Researcher: The target is an AbrB/MazE/SpoVT family DNA-binding domain-containing protein from Bacillaceae, possibly just one domain of it: MSNNVIIKDILKINLNGQLYIPKAIRNFLPFKEGEMVSVYQKGSDIIIEKSLKENIYNNCVFHFGGITIPAEIRKLQKIDHKSLLAMELSIGGEKLILRK

The starting design is a 74-residue minibinder: SDAEKDRAAALIVDMGIGALENEDEEGYDVGSIVAYMKKQSPDMQRRLRRAFERHLRRNPGDEIGRALLDALRQ

How does it sit?

Modeller: All structures and binding effects here are computed, not measured. In the binder's first helix, Leu11 and Ile12 meet target His63, Met15 nestles among target Gln18, Tyr20, His63, Gly66 and Ile67, and Ala19 lies against Tyr20. From the following loop, Asn22 also touches Tyr20, while Glu26 reaches target Lys23 and Arg26. Binder Ile12, loop residue Tyr28, and second-helix residues Ile33 and Tyr36 gather around target Phe64.

Researcher: With that as the template, what does p.Met15Phe do?

Modeller: Predicted affinity is lower. Methionine packs into the target and makes a backbone hydrogen bond to its Tyr20, whereas this variant has no reliable placement. A rigid ring may not fit where a flexible chain does.

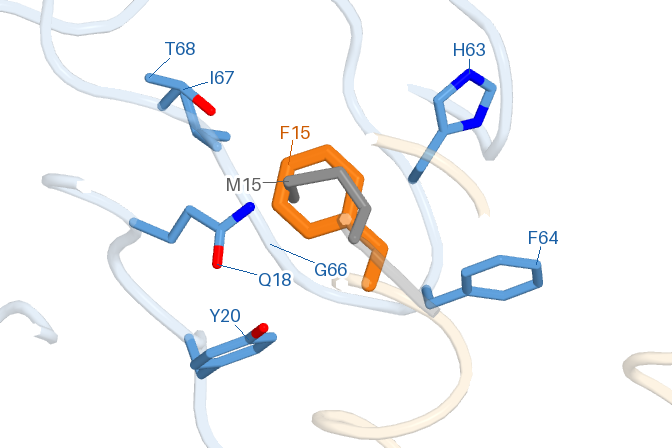
Position 15 in p.Met15Phe, with the old side chain gray, the new one orange, and target residues including Gln18, Tyr20 and His63 blue. Dashes in these pictures mark polar contacts in a single prediction; the description keeps to bonds found in a majority of the models.

Researcher: And p.Tyr28Trp, in the loop?

Modeller: Predicted affinity is essentially unchanged, so the template stays. Tryptophan keeps the contact with target Phe64 and adds a hydrogen bond to its backbone, without evident benefit.

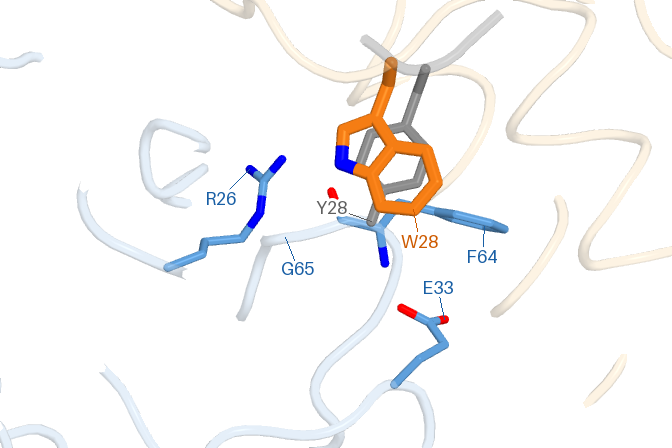
The p.Tyr28Trp mutation beside target Phe64 and Gly65.

Researcher: What about p.Met15Tyr?

Modeller: It is less likely to bind, by the model, and no dependable pose emerges. Tyrosine probably shares phenylalanine's difficulty fitting methionine's space.

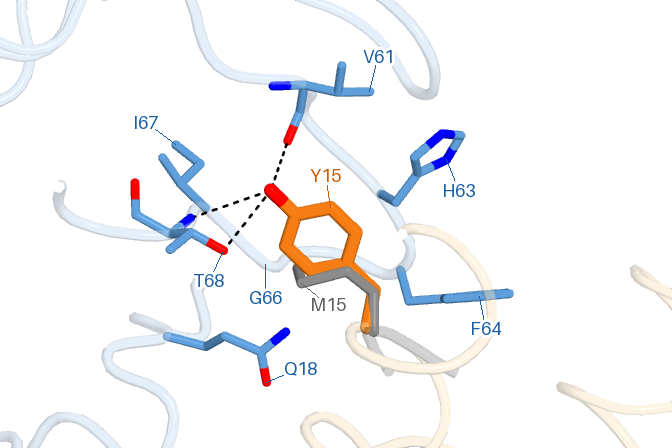
The p.Met15Tyr mutation among target Gln18, His63 and Ile67.

Researcher: And p.Met15Arg?

Modeller: Predicted affinity is lower, with the docking uncertain. Arginine is flexible, but its extra length and charge may be unwelcome where methionine's nonpolar chain packs.

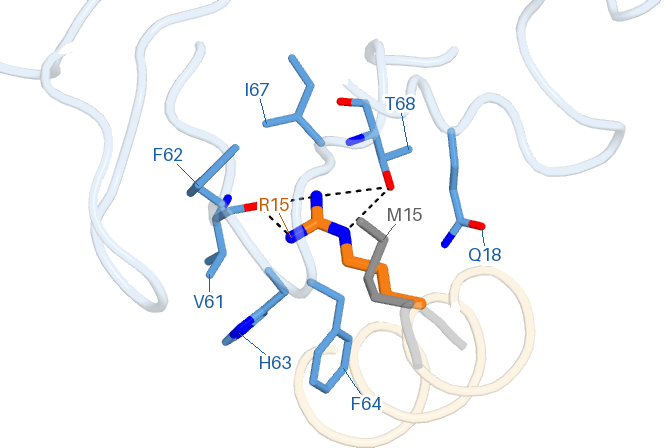
The p.Met15Arg mutation near target Gln18, Val61 and His63.

Researcher: A turn along the helix, how does p.Ala19Ile fare?

Modeller: The model makes it less likely to bind and cannot place it securely. Alanine lies close enough to target Tyr20 for a backbone hydrogen bond, an approach that a branched side chain could obstruct.

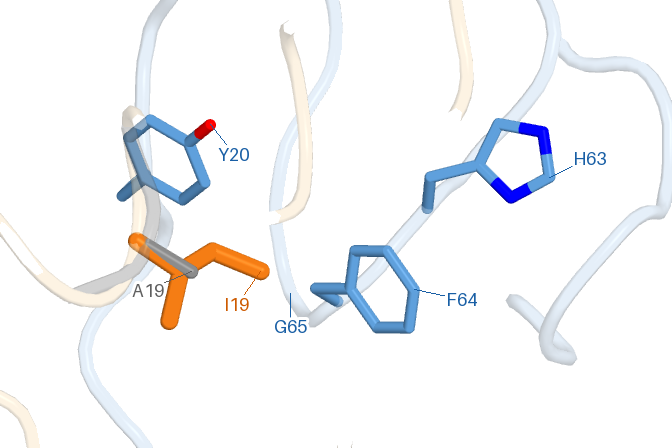
The p.Ala19Ile variant overlaid on the template's pose, with target Tyr20 and Phe64.

Researcher: What happens with p.Ile12Asp/p.Asp14Asn/p.Met15Phe?

Modeller: Predicted affinity is lower, and the arrangement is unresolved. Aspartate puts charge where Ile12 meets target His63 and Phe64, while Asp14 only grazes target Gln18 and Tyr20. Since p.Met15Phe is unfavorable alone, the other mutations cannot be judged.

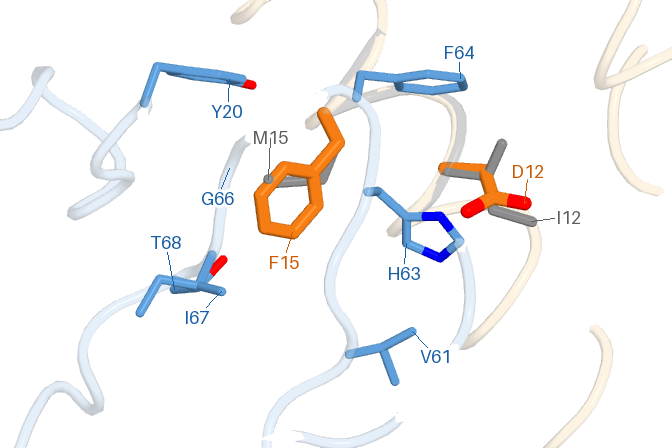
The p.Ile12Asp and p.Met15Phe mutations overlaid on the template's pose, near target Tyr20, His63 and Phe64.

Researcher: And p.Ala19Leu?

Modeller: Binding is less likely, by the model, with no convincing pose. Leucine branches farther from the backbone than isoleucine, so bulk itself may be the problem beside target Tyr20.

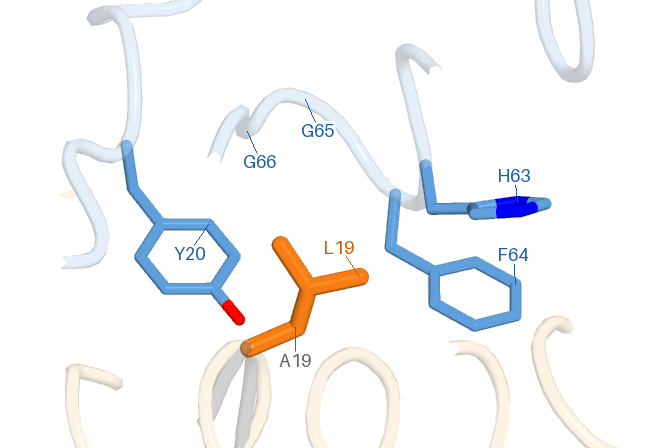
The p.Ala19Leu variant overlaid on the template's pose, with target Tyr20, His63 and Phe64.

Researcher: In the second helix, what does p.Tyr36Gly do?

Modeller: It lowers predicted affinity and leaves the placement in doubt. Glycine removes the ring that rests on target Glu33, His63 and Phe64, and may also loosen the helix.

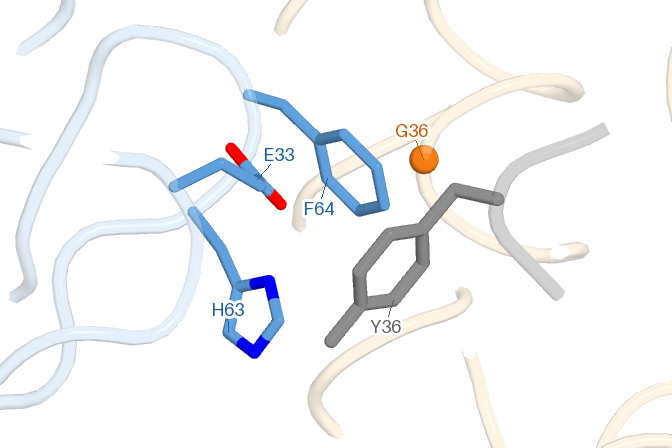
The p.Tyr36Gly mutation opposite target Glu33, His63 and Phe64.

Researcher: And p.Ile33Leu, in the same helix?

Modeller: Predicted affinity is lower. Isoleucine leans on target Phe64, but the variant finds no trustworthy fit. Both side chains are hydrophobic and equal in size, which suggests that shape matters.

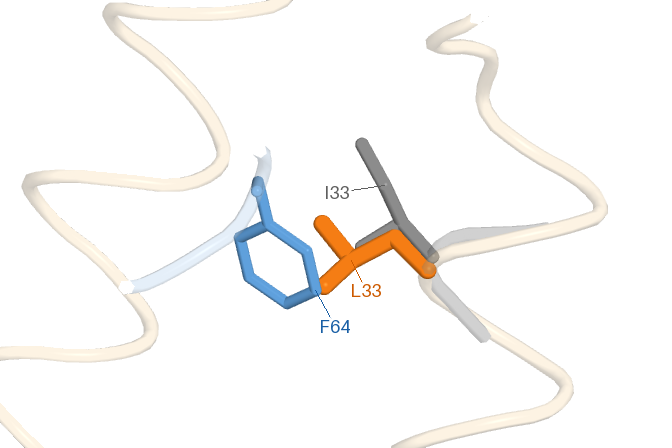
The p.Ile33Leu variant overlaid on the template's pose, beside target Phe64.

Researcher: What about p.Asn22Ile, in the loop?

Modeller: Predicted affinity is much higher, and this becomes the template. Either residue touches target Tyr20, but a hydrocarbon side chain plausibly suits that aromatic ring better than a polar amide, which is costly to take out of water.

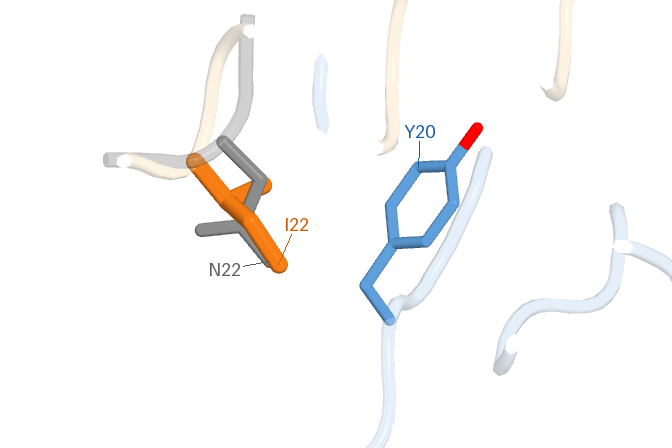
The p.Asn22Ile mutation beside target Tyr20.

Researcher: How does p.Ala19Lys/p.Glu26Tyr/p.Ile33Phe compare with that template?

Modeller: It is far less likely to bind, by the model, and has no reliable pose. The replaced residues contact target Tyr20, Lys23 and Phe64, respectively. Crowding at 19 or altered shape at 33 would fit the single mutations, but no cause is isolated.

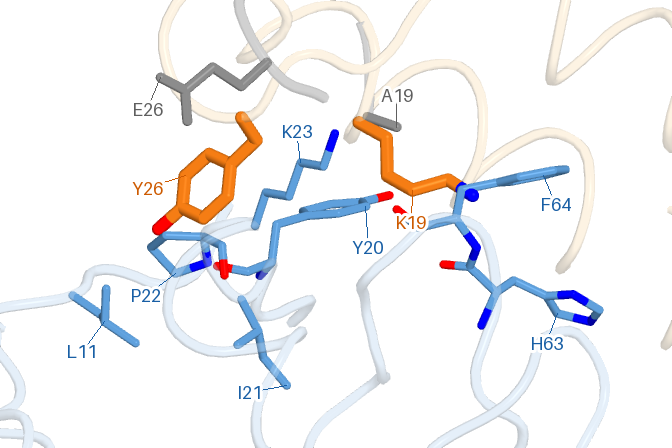
The p.Ala19Lys and p.Glu26Tyr mutations overlaid on the template's pose, near target Tyr20, Pro22 and Lys23.

Researcher: And p.Gly16Met/p.Ile33Trp/p.Tyr36Arg?

Modeller: Predicted affinity is much lower, with no credible docking. In the template, Gly16 skims target Phe64, Ile33 presses against it, and Tyr36 covers it and target Glu33. Added bulk and charge may together spoil the fit around that ring.

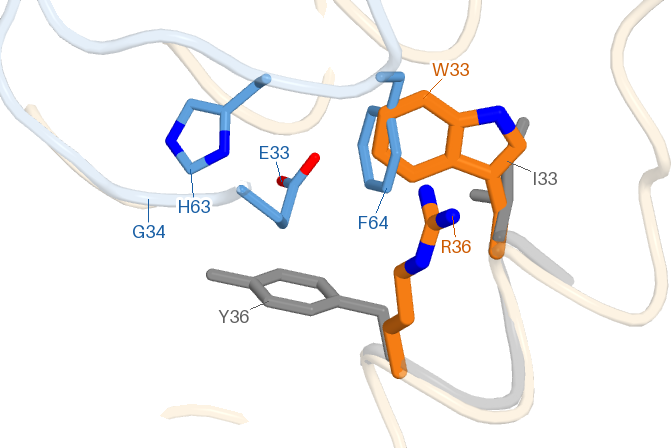
The p.Ile33Trp and p.Tyr36Arg mutations overlaid on the template's pose, near target Glu33 and Phe64.

Researcher: What of p.Asp24Thr/p.Glu26Leu/p.Tyr36Leu?

Modeller: By the model, binding is far less likely, and the position is uncertain. Binder Asp24 brushes target Pro22, Lys23 and Arg26, and Glu26 rests on Lys23. Losing acids near that basic patch could matter, as could losing Tyr36's ring against target Phe64.

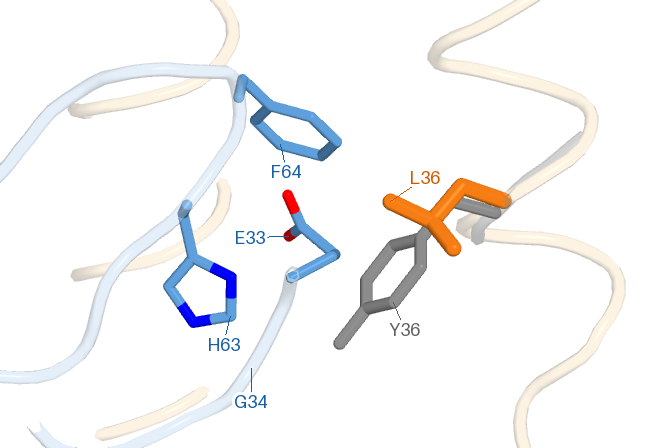
The p.Tyr36Leu mutation overlaid on the template's pose, near target Glu33, His63 and Phe64.

Researcher: Back in the first helix, what does p.Asp14Ser do?

Modeller: Predicted affinity is higher, so Ser14 joins Ile22 in the template. Aspartate hardly engages target Gln18 and Tyr20, whereas serine hydrogen-bonds to Gln18. Its small, neutral hydroxyl seems better placed to meet that amide.

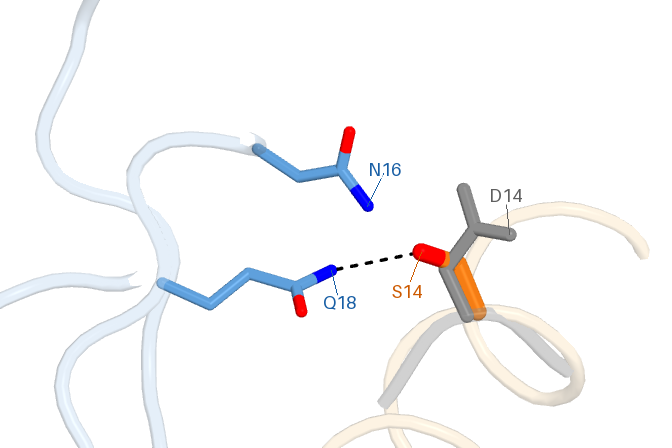
The p.Asp14Ser mutation near target Asn16 and Gln18.

Researcher: And p.Leu11His/p.Ile12Met/p.Glu25Ala?

Modeller: This variant is more likely to bind, by the model, and becomes the template. His11 trades leucine's packing against target Val61 and His63 for a hydrogen bond to target Thr68. Met12 keeps isoleucine's partners, His63 and Phe64, and loop position 25 makes no lasting contact either way. Elsewhere, binder Glu26 gains a backbone hydrogen bond to target Arg26, and binder Tyr28 settles against target Gly65, hydrogen-bonding to its backbone. The binder may be seated a little differently, but no single mutation can take the credit.

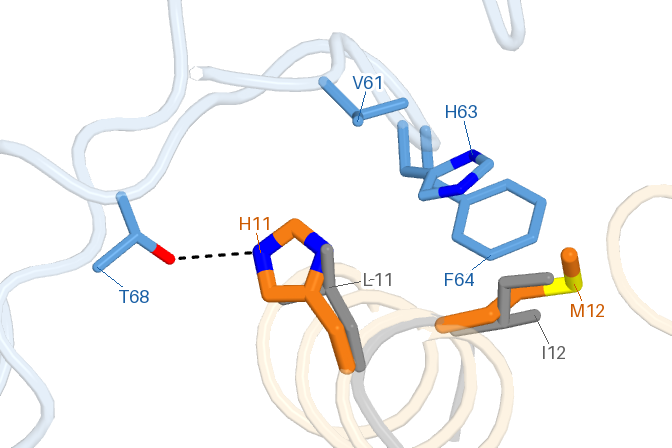
The p.Leu11His and p.Ile12Met mutations with target Val61, His63, Phe64 and Thr68.

Researcher: How about p.Met12Thr/p.Glu26Ile/p.Tyr36Asn?

Modeller: Predicted affinity is much lower, so the template stays. Thr12 and Asn36 lose steady contact with the target, including His63 and Phe64. Ile26 still touches target Pro22 but lacks Glu26's hydrogen bonds to Lys23 and Arg26. The links from binder His11 to Thr68 and binder Tyr28 to Gly65 also vanish, suggesting a wider loosening.

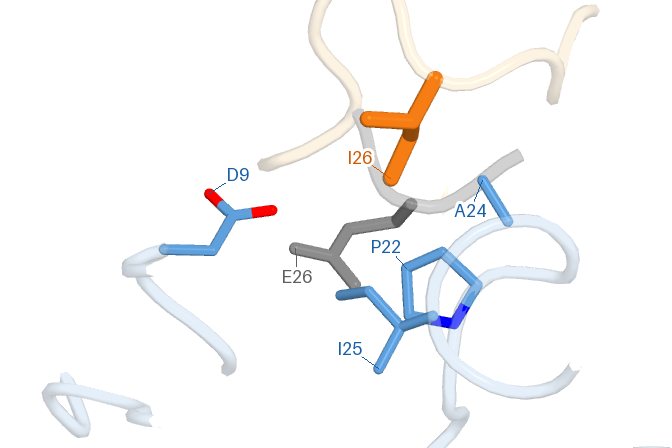
The p.Glu26Ile mutation, with the template overlaid on the variant's pose, near target Pro22, Ala24 and Ile25.

Researcher: Which design is best overall?

Modeller: The one carrying p.Leu11His/p.Ile12Met/p.Asp14Ser/p.Asn22Ile/p.Glu25Ala, with a confidently modelled interface and much higher predicted affinity than the start: SDAEKDRAAAHMVSMGIGALEIEDAEGYDVGSIVAYMKKQSPDMQRRLRRAFERHLRRNPGDEIGRALLDALRQ

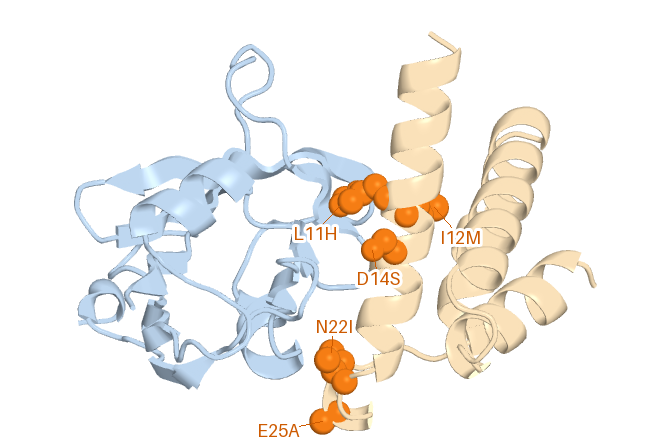
The whole final complex, with the target pale blue, the binder pale orange, and side chains that differ from the start as orange spheres.

Researcher: So what does this target want from a binder?

Modeller: The predictions favor close, largely hydrophobic packing around its Tyr20, His63 and Phe64. Near Tyr20, that means a flexible, uncharged methionine at binder position 15, a small alanine at 19 and a nonpolar isoleucine at 22. Around Phe64, they favor isoleucine at 33 and tyrosine at 36, accompanied by Met12 and Met37, with either tyrosine or tryptophan at 28.

Hydrogen bonds complete the modelled interface: binder Ser14 to target Gln18, His11 to target Thr68, and Glu26 to target Lys23 and Arg26. Of these positions, only 14 has support from a single mutation.

The predictions argue against aromatic rings or arginine at 15, bulk at 19, even a swap to leucine at 33, and stripping the ring from 36.